A methionine closes the chain of our target, the uncharacterized Bacillus subtilis protein YjqA. It sits at the end of a helix, in a site that also takes in a second helix and a strand.

Here is the target: MGFIDGLLGNASTLSTAAVQEELAHILLEGEKVEAAFKLVRDLIVFTDKRLILVDKQGITGKKTEFQSIPYKSISRFSVETAGRFDLDSELKIWISGAELPAVSKQFKKDESIYDIQKVLAAVCM

And here is the starting nanobody: QLQLVESGGGLVQAGGSMRLSCAASRNIRDYVLGWHRQAPGKQRELVAKIVETETWYADSVKGRFTISRDNTKNTVYLQMNSLKVEDTAVYYCAAADYSSFQKYWGQGTQVTVSS

A model of the two together, with the target as the first chain:
């Protein structure tokens, strides 16, 4: 059981085994998916080595972008809670040297954003 | 601001043990806590971290070092056993707030392992 997996228990919104299989073509040998979260159109995947953002683009969702962010390259992140009429939250992640966020992702207002926040704090240590 | 002060470093013979302490100026319950080290001519590296009850160790120290915390004393510890000459470094206590990502560092304490 890895550090992230132990920290979250079973709070991951996706089966790590299923995500491990789906991402097998981009994972390194021995690299383990430890948590995965389904967003509106995207996946946020934490492995024992990196953050992988799976962004399905296009009308049909046939284009998929995989963005890998080494944990050491994350310089800061923020969580903005939704306003009075908007239940969504927003996660922003910056990498070293960038003025604009490398990641800006919408979440439904629920417990997942806080779990993700805890994992990010832990991996950026 | 959170202030961190390390203590417990010094000279120790190879094979020996030493415990480092890091006293925090505030409650540390909701922080990621860790120990980093920097050997001469090397980059600072994470040695151990603790979040709630979950611990992580670098492969080079796994099985020999133990990180722990006492939230009632606002203190984090690093127990170092079976010390090796290559463990010689300045050891830094670090803390990161869950929400703001503000990182705080102690001043460092020298650990020297002699053969």
């Amino acid at each position: 059981m890895g550090f992230i997996d132990g920290l979250l228990g079973n709070a991951s919104t996706l089966s790590t085994a299923a995500v491990q299989e789906e991402l097998a073509h981009i994972l390194l040998e021995g690299e383990k998916v430890e948590a995965a979260f389904k967003l509106v159109r995207d996946l946020i995947v934490f492995t024992d080595k990196r953050l992988i953002l799976v962004d399905k683009q296009g009308i049909t969702g046939k284009k998929t972008e995989f963005q890998s962010i080494p944990y050491k390259s994350i310089s800061r992140f923020s969580v903005e809670t939704a306003g009075r009429f908007d239940l969504d939250s927003e996660l922003k992640i910056w990498i070293s040297g960038a003025e604009l966020p490398a990641v800006s992702k919408q979440f439904k207002k629920d417990e997942s954003i806080y779990d993700i926040q805890k994992v990010l704090a832990a991996v950026c240590m | 601001q959170l202030q961190l002060v390390e203590s417990g470093g010094g000279l120790v013979q190879a094979g020996g043990s030493m415990r480092l302490s890091c006293a925090a100026s505030r409650n540390i319950r909701d922080y990621v806590l860790g120990w980093h080290r920097q050997a001469p001519g090397k980059q600072r590296e994470l040695v151990a971290k603790i979040v709630e009850t979950e611990t992580w160790y670098a492969d080079s120290v796994k099985g020999r070092f133990t990180i722990s915390r006492d939230n009632t004393k606002n203190t984090v510890y690093l127990q170092m056993n079976s010390l090796k000459v290559e463990d010689t470094a300045v050891y830094y206590c670090a803390a990161a707030d869950y929400s703001s990502f503000q990182k705080y560092w102690g001043q460092g304490t020298q650990v020297t392992v002699s053969s």

Numbering runs sequentially along each chain, with no antibody scheme. Every structure and outcome here is computed, and nothing has been measured. Each design is made from the best one so far, which I'll call the template.

We begin in CDR3 with A96F, which is predicted to hurt binding. The binder's Ala96 only grazes that terminal methionine, Met125, and with phenylalanine the model cannot place the binder reliably. A rigid ring may be too much for the space.

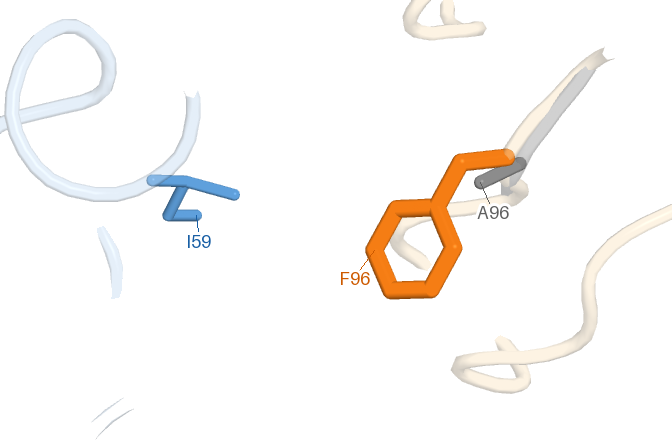
A96F, with the old binder laid onto the new pose, showing the old side chain in gray, the new in orange and target Ile59 in blue. Only one of the repeated predictions is pictured each time, with dashes for its possible hydrogen bonds; the discussion ignores those that don't recur across predictions.

For W56Y, in CDR2, the model expects binding to hold. Either ring rests against the target's Phe3, so the smaller aromatic seems sufficient. Added contacts elsewhere, with target Leu7 and Met125, bring no clear advantage, and we keep tryptophan.

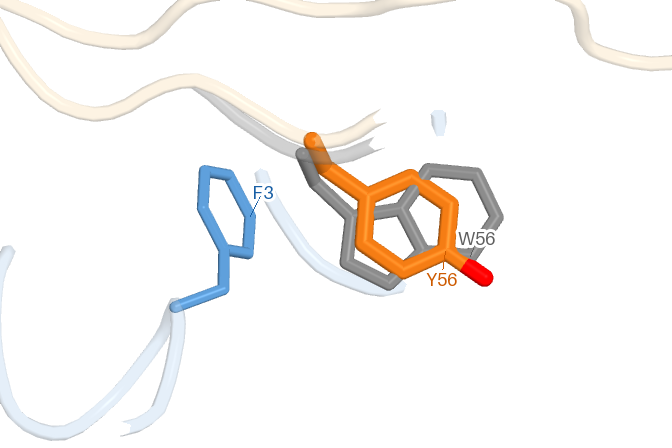
W56Y beside target Phe3.

Following S99T, in CDR3, the target is predicted to be bound about as well as by the template. Both small hydroxyl side chains just brush target Gln117, and although some other contacts shift, serine stays.

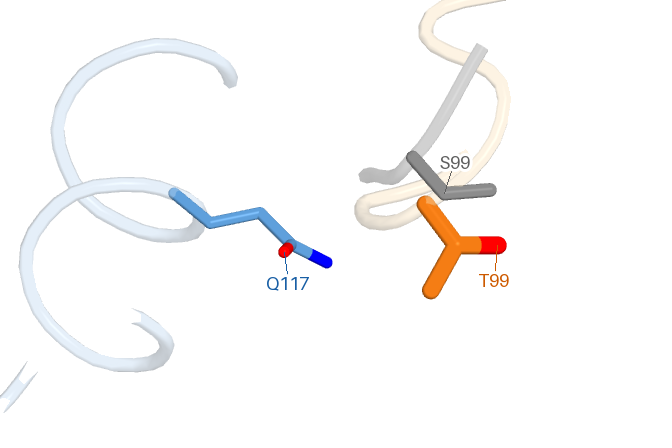
S99T beside target Gln117.

Computed affinity after A94M stands below that of the template. This CDR3 alanine lies just within reach of target Met125, and the longer side chain leaves no convincing complex, perhaps because it crowds the target's terminus.

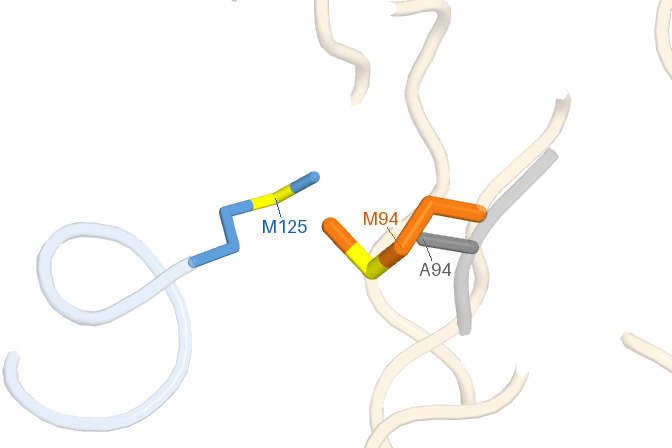
A94M beside target Met125.

Next comes E52W, in CDR2, which hurts modelled binding. The binder's Glu52 forms a salt bridge with target Lys118. Tryptophan removes the charge and adds bulk, and either could explain why the binder's placement becomes uncertain.

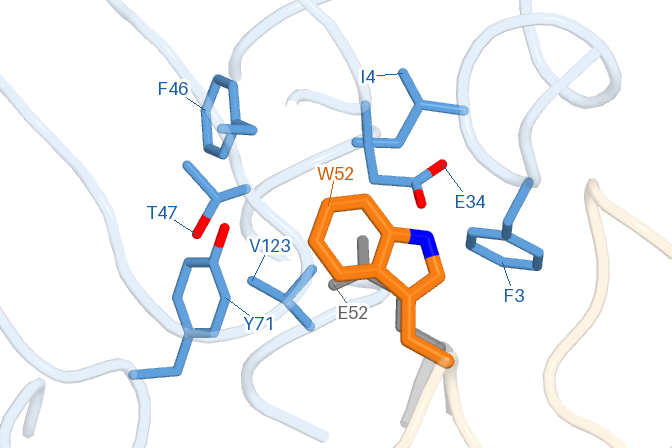
E52W, with the old binder laid onto the new pose and target residues including Phe3, Phe46 and Tyr71.

For E54W, the model expects binding to fall. Glu54, also in CDR2, lies against target Phe3, Gly6 and Leu7. That nonpolar patch might seem to suit tryptophan, but no dependable arrangement emerges, so the ring may be too large.

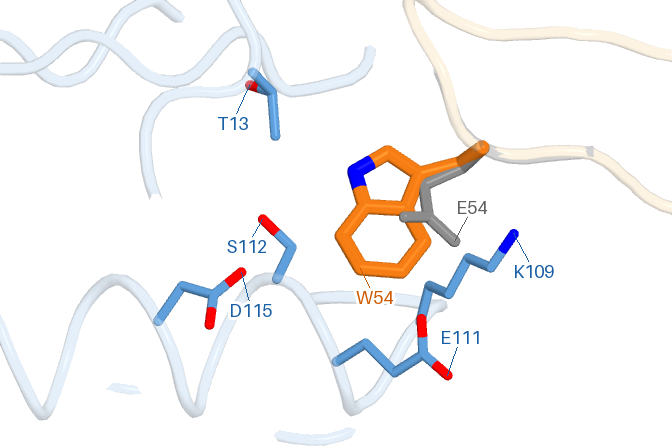
E54W, with the old binder laid onto the new pose and target residues including Lys109, Glu111 and Asp115.

Following V32M in CDR1, together with S99Q and F101V in CDR3, we expect the target to be bound worse than by the template. The binder's Val32 touches target Ala121, Ala122 and Met125, its Ser99 skims Gln117, and its Phe101 meets Phe77, Ala121 and Cys124. The mutant has no trustworthy binding geometry, and we cannot tell which mutation is responsible.

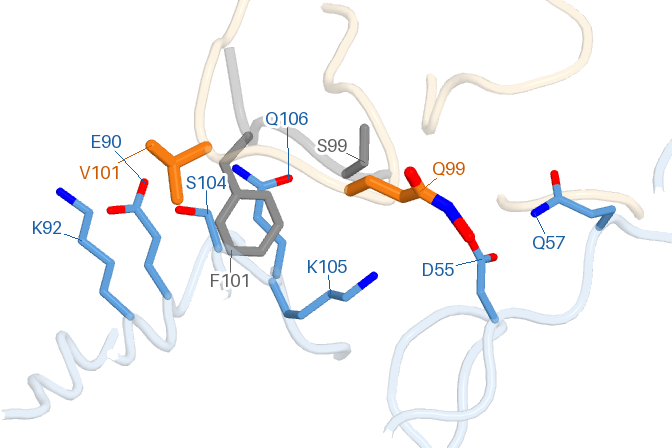
F101V and S99Q, with the old binder laid onto the new pose and target residues including Asp55, Glu90 and Lys105.

Predicted affinity after A96I, Y98F and F101G, all in CDR3, stands far above that of the template. Where alanine hardly reached the target, Ile96 nestles against Ala121, Cys124 and Met125. Phe98 sheds a hydroxyl and stays against target Lys118, while Gly101 gives up the ring's contacts and only grazes target Phe77. Elsewhere, the binder's Ala94 and framework His36 settle against Met125, with His36 hydrogen bonding to its backbone.

Perhaps isoleucine fills a hydrophobic space that phenylalanine could not fit, while glycine lets the loop adjust. The three mutations arrive together, though, so they share the credit, and all pass into the new template.

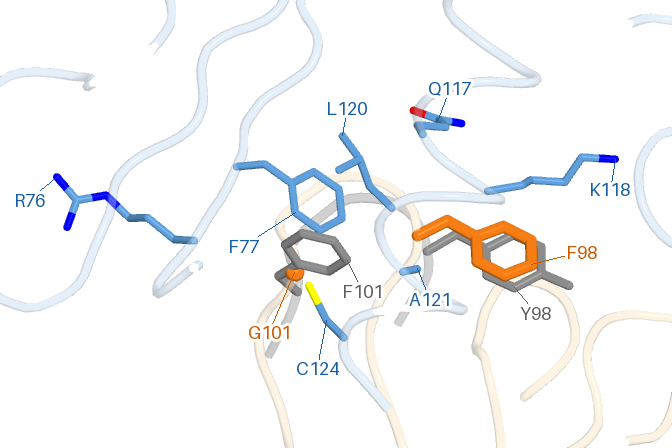
Y98F and F101G among target residues including Phe77, Lys118, Ala121 and Cys124.

Now take V32A, in CDR1, which is predicted to help binding. Alanine keeps the contact with target Ala121 and lets go of Ala122 and Met125, and the binder's Ala94 also eases off Met125. In exchange, binder Ile96 reaches target Phe77, Phe98 reaches Ala121, and Gly101 makes a backbone-to-backbone hydrogen bond with Phe77. The smaller side chain plausibly lets CDR3 sit closer to the strand. This becomes the template.

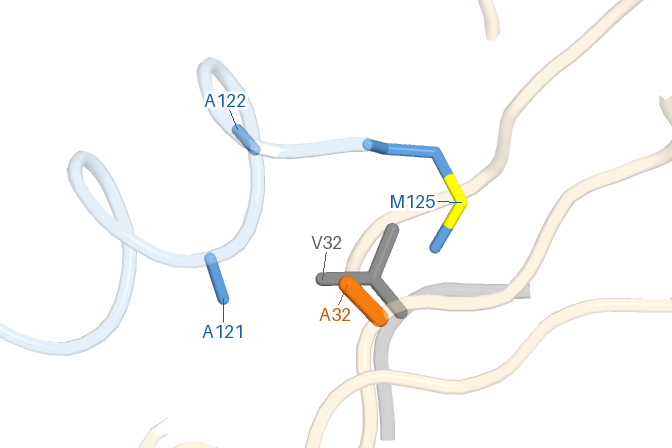
V32A beside target Ala121, Ala122 and Met125.

For E52Y, the model expects binding to fall. Tyrosine still leans on target Lys118, but the salt bridge is gone, which suggests that the charge matters beyond simple contact. We keep glutamate.

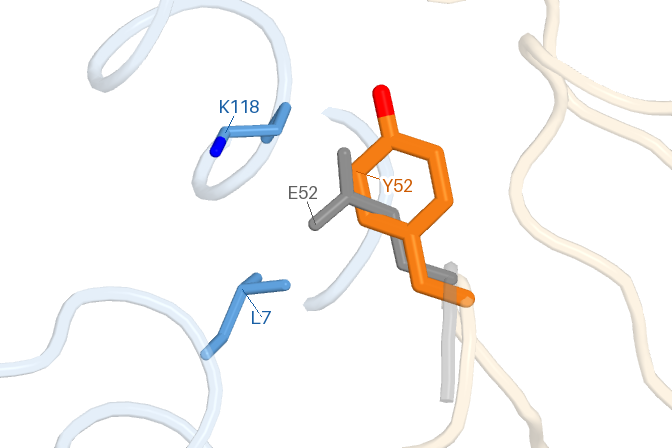
E52Y beside target Leu7 and Lys118.

Following E54V, the modelled target is bound about as well as by the template. Valine covers the same target residues, Phe3, Gly6 and Leu7, so this position seems to supply modest packing with no need for charge. The template is unchanged.

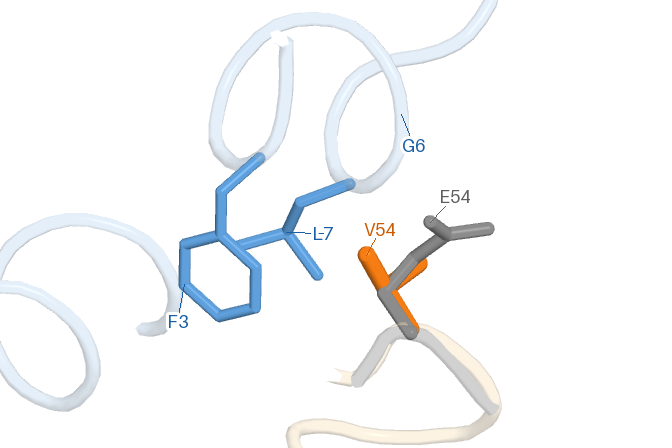
E54V beside target Phe3, Gly6 and Leu7.

Computed affinity after E52D stands about level with that of the template. Aspartate is shorter, yet it preserves the salt bridge to target Lys118 and also touches Leu7. Either acid apparently serves, and glutamate stays.

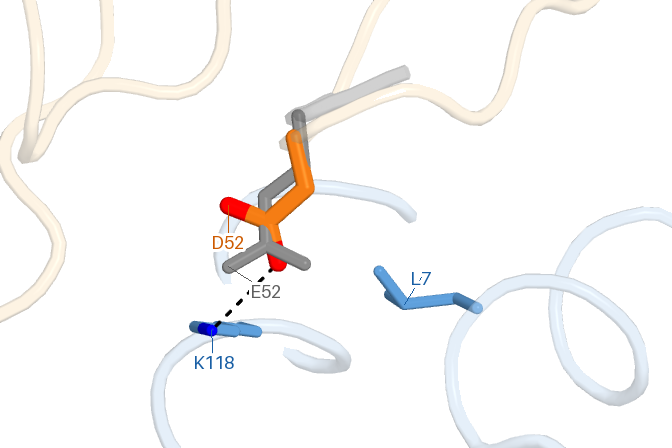
E52D beside target Leu7 and Lys118.

Back in CDR3, K103R slightly helps predicted binding. Arginine, like lysine, donates a hydrogen bond to the backbone of target Cys124, while the binder's His36 loses its packing against Met125. These contacts don't explain the small gain, but arginine joins the template.

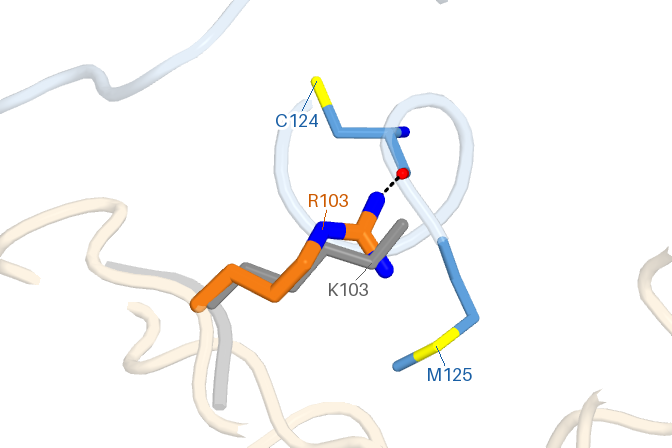
K103R beside target Cys124 and Met125.

For S100H, G101W and R103I, the model expects binding to fall steeply. In the template's CDR3, Ser100 skims target Arg76, Phe77 and Ser78, while Gly101 and Arg103 bond to the target's backbone. The mutant cannot be positioned with confidence. Isoleucine's side chain offers no hydrogen bond, and tryptophan may push the loop off the strand, but we cannot separate the three effects.

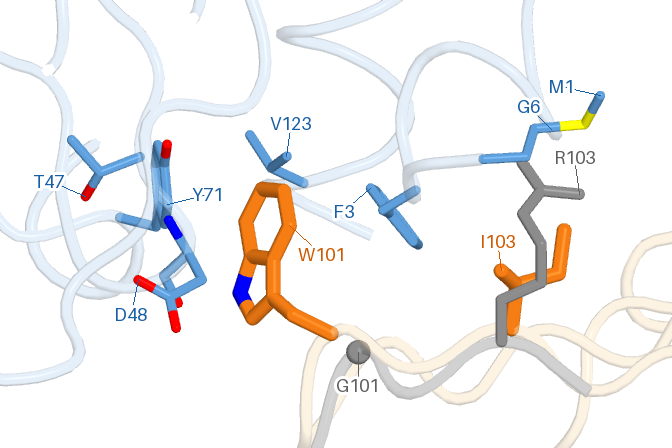
G101W and R103I, with the old binder laid onto the new pose and target residues including Phe3, Tyr71 and Val123.

The best design therefore carries V32A, A96I, Y98F, F101G and K103R. It is predicted to bind far better than the starting nanobody, with moderate confidence in the interface.

Here is its sequence: QLQLVESGGGLVQAGGSMRLSCAASRNIRDYALGWHRQAPGKQRELVAKIVETETWYADSVKGRFTISRDNTKNTVYLQMNSLKVEDTAVYYCAAIDFSSGQRYWGQGTQVTVSS

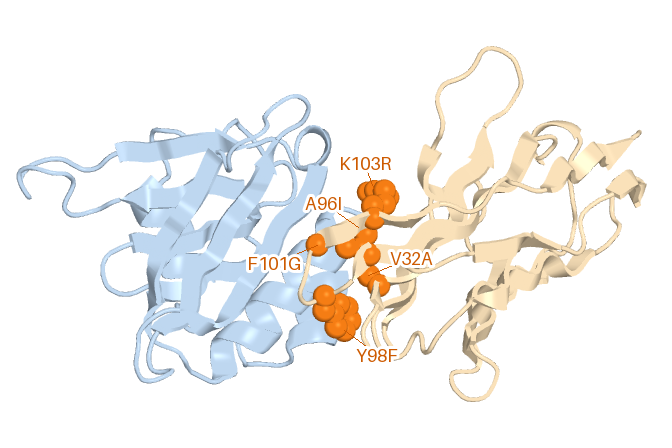
The final complex, with the target pale blue, the binder pale orange and side chains that differ from the start as orange spheres.

So what does this target want? Around its Ala121, Cys124 and Met125, the predictions favor hydrophobic side chains of the right size: the binder's Ile96, in company with Phe98 and a small Ala32. They favor hydrogen bonds to the target's backbone, from binder Ser99 and Gly101 along the strand, and from His36, Lys49 and Arg103 near the chain's end. Target Lys118 is best met by an acid at binder position 52, and the Phe3 patch by Val51, an aromatic at 56 and a moderately sized residue at 54. The predictions argue against losing that acid, against methionine at 94 or large rings at 54 and 96, and, less certainly, against bulk at 32 and 101.